The target here is a DUF6705 domain-containing protein from the Chryseobacterium group, and the patch to be covered is chemically mixed. W75 and Y29 offer broad aromatic faces, and A74, A120, V132 and A134 are small and greasy. Charges are scattered among them: K142 and R166 are positive, while D30, E144 and D167 are negative. A binder has to cover the greasy parts without stranding the charged ones. Every structure and every binding outcome below was computed, and none was measured at the bench.

Target sequence: MRNIFNILGIIVVFSCKAQQTFSLNTSDYDAPNNSYFKDINNELDNYVGNWDSNFQNKIIRLSIFKEIKRPYKAWGKDFFQDILIVKFEIKDLSGNVIQSTLNNSYALNENVRNIIMSAAINLNGNNEINLVYAGGNCSVGKGEITFKKINNTEFYWSYYPGTSTRDDINCPPNLDYNIYLPETENLVFTKQ

The starting binder is a small protein of 87 residues. Its first strand runs past K142, and its C-terminal tail lies near A120 to N124.

Starting binder: MESKERDIATARVLKAGENSLTLKVNVLLLDPDAAVQTVEIPWPKKAGKSPFINEPVEDGDLLALTVYRYPDGSLEVDAESMRFFRR

## Mutant 1: P32Q + V36K

Engineered into the starting design, the P32Q + V36K pair was predicted to loosen binding to the target. V36, on the binder's third strand, had packed on the target's W75, while P32, in a loop, only grazed K73. The mutant's complex could not be modelled with confidence, so its new contacts are unknown. A likely reason is that V36K put a charge where a greasy side chain had met an aromatic ring. The starting design remained the current lead.

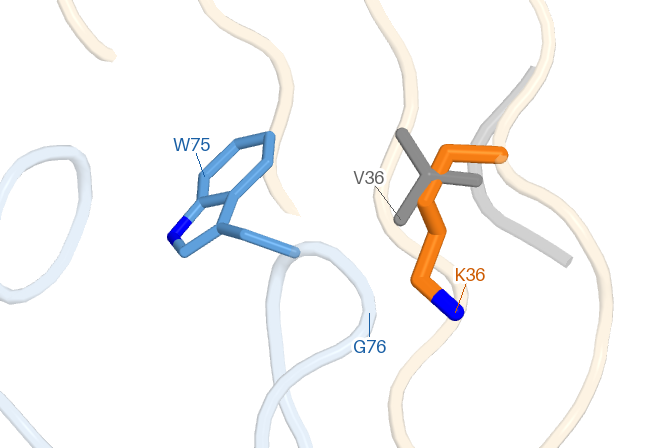
V36K near target residues W75 and G76, with the old side chain in gray, the new one in orange and the target in blue. Each close-up shows one of several predicted models, with close polar atoms joined by dashes; the discussion ignores those that don't recur across predictions.

## Mutant 2: K4R + L30S

K4R + L30S was predicted to make the binder less potent than the current lead. Both positions are in loops and had only marginal contacts, K4 with the target's T165 and N170, and L30 with K142. K4R keeps the positive charge, whereas L30S swaps a greasy side chain for a small polar one. With no reliable model of the new interface, the contacts don't explain the drop. The lead stayed put.

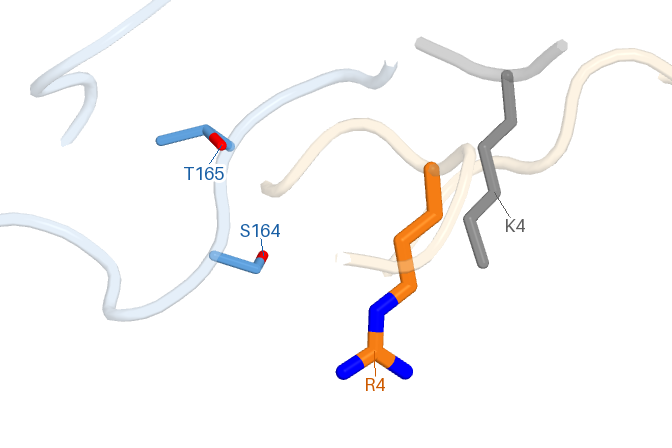
K4R beside target residues S164 and T165.

## Mutant 3: D7I + A64K

Carrying D7I + A64K, the complex appeared far less stable than the current lead in the predictions. D7, on the first strand, had formed a salt bridge with the target's K142. A64, on the fourth, sat at the fringe of E144. Isoleucine cannot pair with a lysine's charge, which probably hurt. A64K offered E144 a possible partner, but no trustworthy pose showed whether they met. Neither edit was kept.

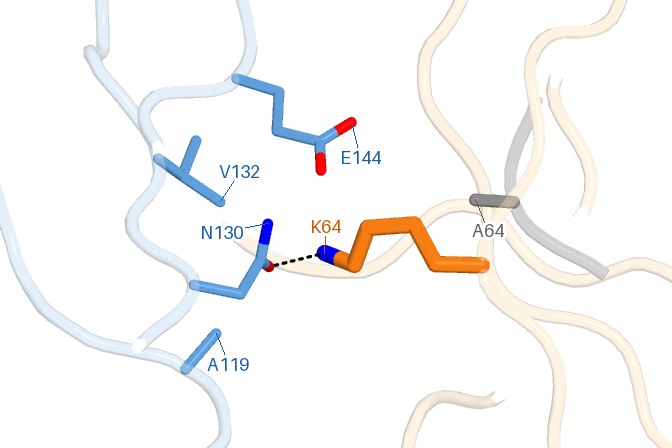
A64K near target residues A119, N130, V132 and E144.

## Mutant 4: D7L + T10I

It would seem from the predictions that D7L + T10I left affinity for the target lower. D7 again lost its acid, and with it the means to pair with K142. T10, also on the first strand, had touched W75 only lightly, so its part is harder to judge. The new interface was not confidently placed, but a greasy residue facing K142 is a plausible cause. The lead was unchanged.

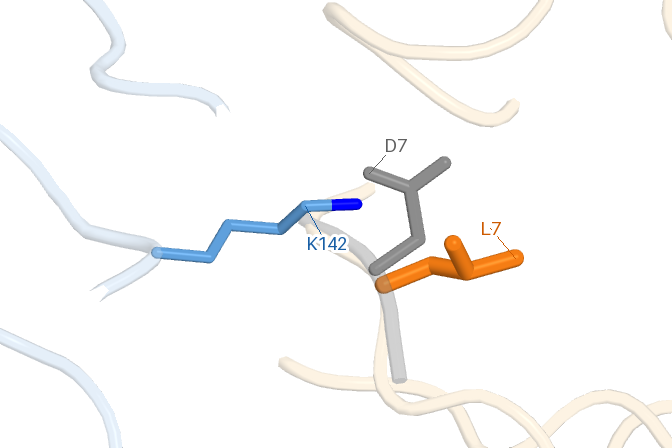
D7L by target residue K142, with the variant laid onto the earlier design's pose.

## Mutant 5: R6L + R83F

Computed for R6L + R83F: weaker binding to the target. On the first strand, R6's side chain had hydrogen-bonded to the backbone of the target's K142 and T163 and packed on S164. In a loop near the C-terminus, R83 had paired with E144. Neither leucine nor phenylalanine can replace those polar and charged contacts, which probably explains the loss, though the pose was too uncertain to check. The current lead still stood.

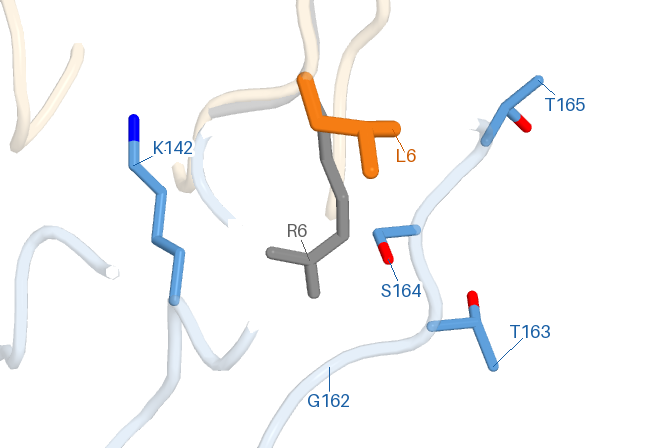
R6L among target residues K142, G162, T163, S164 and T165, with the variant laid onto the earlier design's pose.

## Mutant 6: R6Y + L29M

Engineered into the current lead, R6Y + L29M was predicted to tighten binding to the target by a large margin. Y6 packed on K142, G143 and G162, and its backbone hydrogen-bonded to S164. M29, in a loop, lost L29's contact with A134. The binder also shifted: K4 gained a backbone pairing with T165 and E5 reached S139, while L62 let go of W75. The broad tyrosine ring may suit this stretch, but the shift and the paired edit blur the credit. Both edits were carried forward.

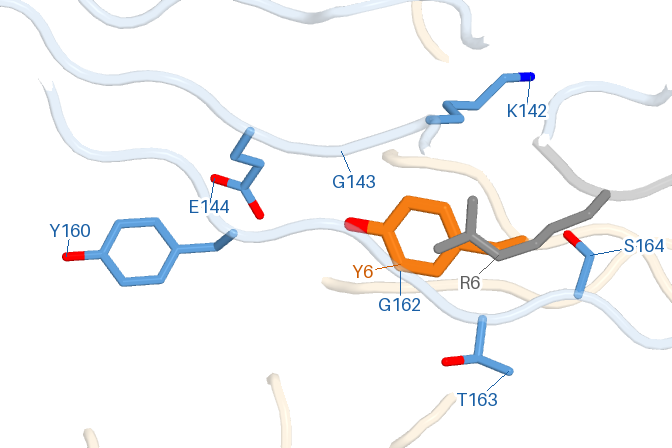
R6Y among target residues K142, G143, E144, Y160, G162, T163 and S164.

## Mutant 7: K4S + A11F

K4S + A11F was predicted to make the binder far less potent than the new lead. K4 had been joined to T165 backbone to backbone, and A11, on the first strand, had lightly touched W75. Serine could in principle keep a backbone bond, so that contact alone doesn't explain the fall. The much bulkier F11 may have fitted poorly, but no dependable pose was available to settle it. Both edits were dropped.

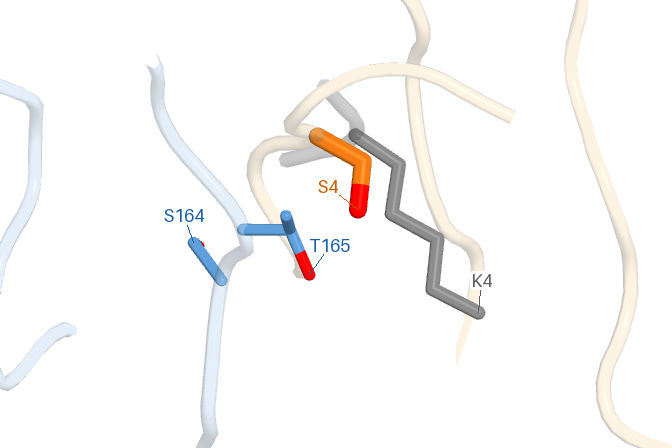
K4S near target residues S164 and T165, with the variant laid onto the earlier design's pose.

## Mutant 8: S3L + D7E

Carrying S3L + D7E, the complex appeared more stable than the current lead in the predictions. S3, in the N-terminal loop, had packed on the target's R166, and L3 covered both R166 and D167. On the first strand, E7 kept the salt bridge with K142 but not D7's packing against it. The larger L3 probably helped by covering more surface, though the edits were never separated. Both joined the lead.

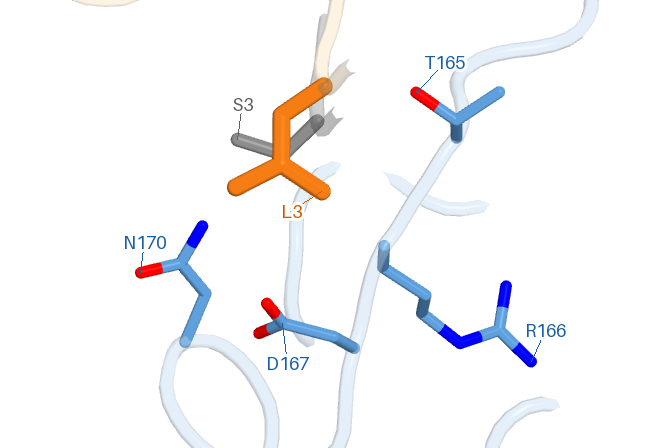
S3L near target residues T165, R166, D167 and N170.

## Mutant 9: R12F + R87Y

It would seem from the predictions that R12F + R87Y left affinity for the target much lower. R12, on the first strand, had packed on Y29 and formed a salt bridge with D30. R87, at the C-terminus, had no steady contact to lose. Phenylalanine could still have met Y29 but could not answer D30's charge, a likely part of the problem. The interface could not be modelled reliably, and the lead held.

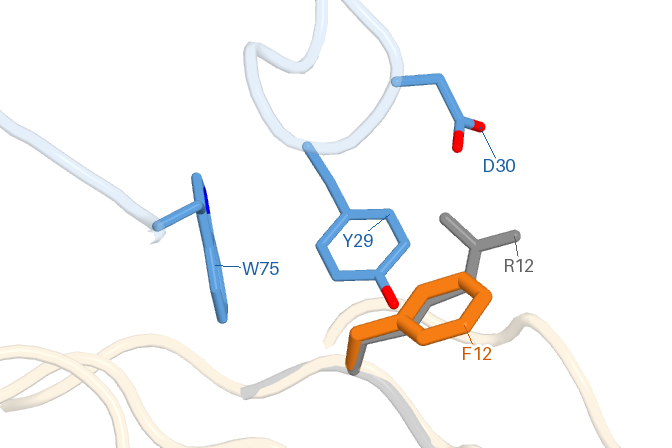
R12F near target residues Y29, D30 and W75, with the variant laid onto the earlier design's pose.

## Mutant 10: K4Q + Y6D

Computed for K4Q + Y6D: far weaker binding to the target. Q4 kept its backbone pairing with T165. D6 gained hydrogen bonds to T163 but gave up Y6's packing on K142 and G143 and its backbone bonds to K142 and S164. Losing the ring's broad coverage probably cost more than the new polar contacts returned. The lead kept K4 and Y6.

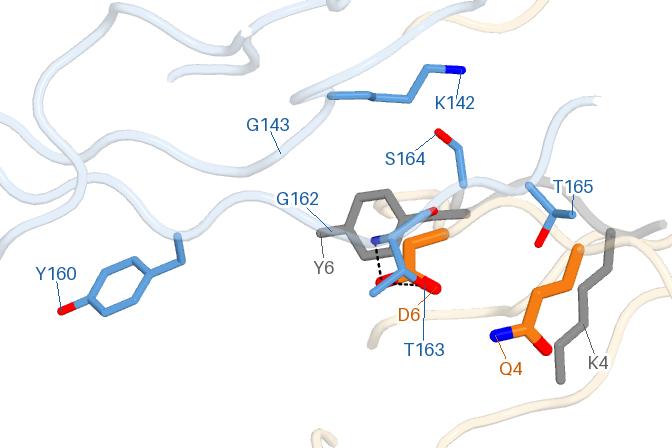
K4Q and Y6D among target residues K142, G143, Y160, G162, T163, S164 and T165.

## Mutant 11: K4R + I8V

Engineered into the current lead, K4R + I8V was predicted to preserve binding to the target, with little to separate the two. R4 kept both of K4's backbone hydrogen bonds to T165. On the first strand, V8 packed on V132, G143 and E144 just as I8 had. Each swap kept the character of the original side chain, which fits the flat result. With no gain, neither was adopted.

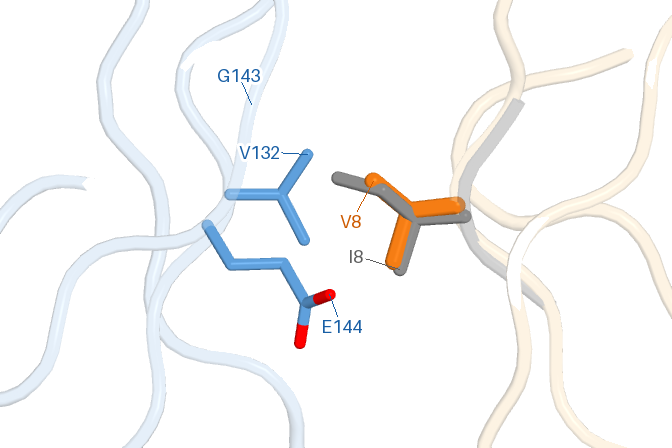
I8V against target residues V132, G143 and E144.

## Mutant 12: E5S + N26K

E5S + N26K was predicted to make the binder far less potent than the current lead. E5, on the first strand, had hydrogen-bonded to S139 and paired with K142, while S5 merely brushed S164. On the second strand, K26 still packed on A74 and W75 and gained a salt bridge with D28, but lost N26's side-chain hydrogen bond to W75's backbone. The new charge pair evidently did not make up for the losses. Both edits were set aside.

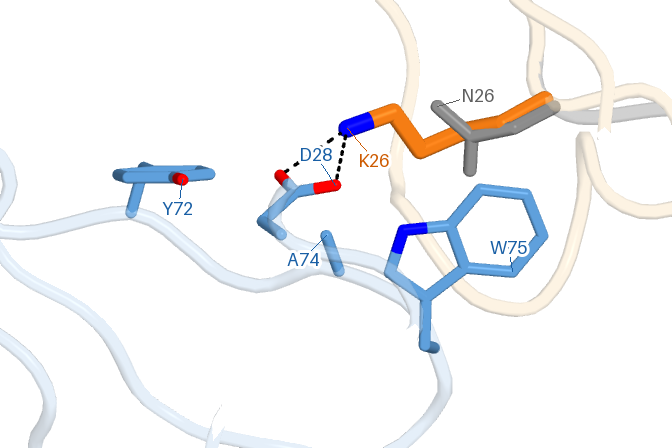
N26K near target residues D28, Y72, A74 and W75.

## Mutant 13: L62M + R87F

Carrying L62M + R87F, the complex appeared more stable than the current lead in the predictions. On the fourth strand, M62 packed on Y29 and W75, where L62 had made only slight contact with S27 and Y29. At the C-terminus, R87 had touched nothing steadily, while F87 packed on N25, T26, S27 and L123. Its neighbor R86 also gained backbone hydrogen bonds to N124. The added greasy contact probably helped, though the shares can't be divided. Both edits were carried forward.

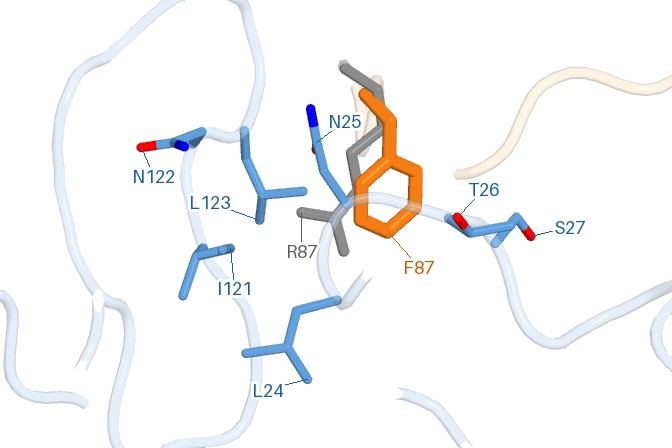
R87F among target residues L24, N25, T26, S27, I121, N122 and L123.

## Mutant 14: R12W + N26T

It would seem from the predictions that R12W + N26T left affinity for the target far lower. R12 had packed on Y29 and paired with D30, while N26 had packed on A74 and W75 and hydrogen-bonded to W75's backbone. Tryptophan is aromatic but carries no charge for D30, a plausible reason for part of the loss. Threonine can still hydrogen-bond, so its share is unclear, and the pose was too uncertain to help. The lead remained.

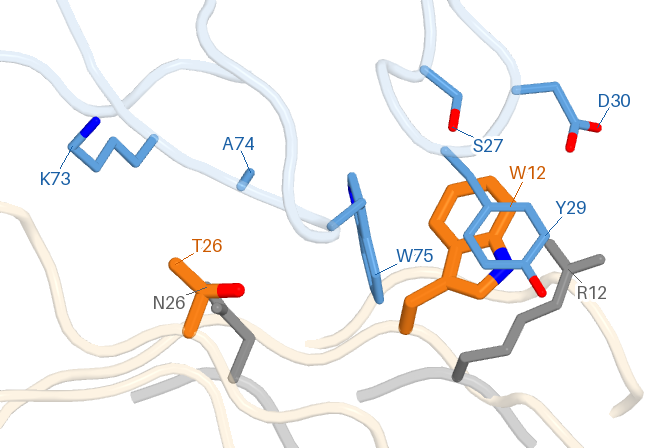
R12W and N26T near target residues S27, Y29, D30, K73, A74 and W75.

## Mutant 15: R12K + F85Y

Computed for R12K + F85Y: essentially unaltered binding to the target. K12 still packed on Y29, though the salt bridge with D30 no longer appeared. In the C-terminal loop, Y85 packed on A120 and L123 exactly as F85 had. Keeping a positive charge at 12 and an aromatic ring at 85 probably accounts for the tie. Neither edit was adopted.

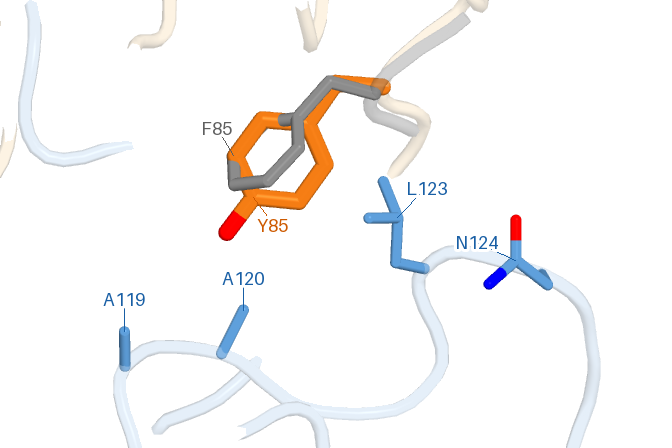
F85Y near target residues A119, A120, L123 and N124.

## The best design

The overall best was mutant 13, predicted to bind far better than the starting design. It carries S3L, R6Y, D7E, L29M, L62M and R87F.

Best binder: MELKEYEIATARVLKAGENSLTLKVNVLMLDPDAAVQTVEIPWPKKAGKSPFINEPVEDGDMLALTVYRYPDGSLEVDAESMRFFRF

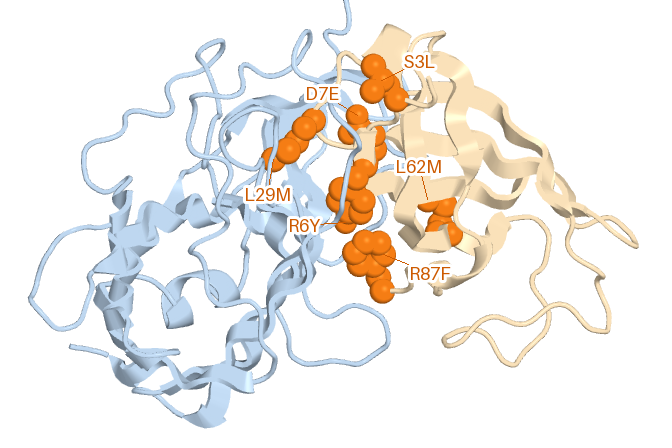
The whole complex, with the target in pale blue, the binder in pale orange and the side chains that differ from the start as orange spheres.

## What this target wants from a binder

The predictions favor a first strand that answers K142 with acid. Position 7 did well with aspartate or glutamate, and both greasy replacements came with losses. E5 also pairs with K142, and the one mutant without it fell sharply. Between them, position 6 favors tyrosine: leucine replacing arginine, and aspartate replacing tyrosine, both accompanied weaker predictions.

Position 12 wants a positive charge beside Y29 and D30. Lysine held level with arginine, while phenylalanine and tryptophan appeared only in mutants that fell far behind. N26 is best left alone, given its hydrogen bond to W75's backbone.

Around W75 and Y29, greasy side chains such as V36 and M62 look right, and a lysine at 36 looks risky. At the C-terminus, an aromatic at 85 and phenylalanine at 87 suit the surface around L123, while R83 is worth keeping for E144. At position 4, arginine was neutral in one mutant and part of a weaker one in another, so the side chain's role there is unsettled.

Nearly all these edits were tested in pairs, so each lesson is a lead to test singly, not a settled rule.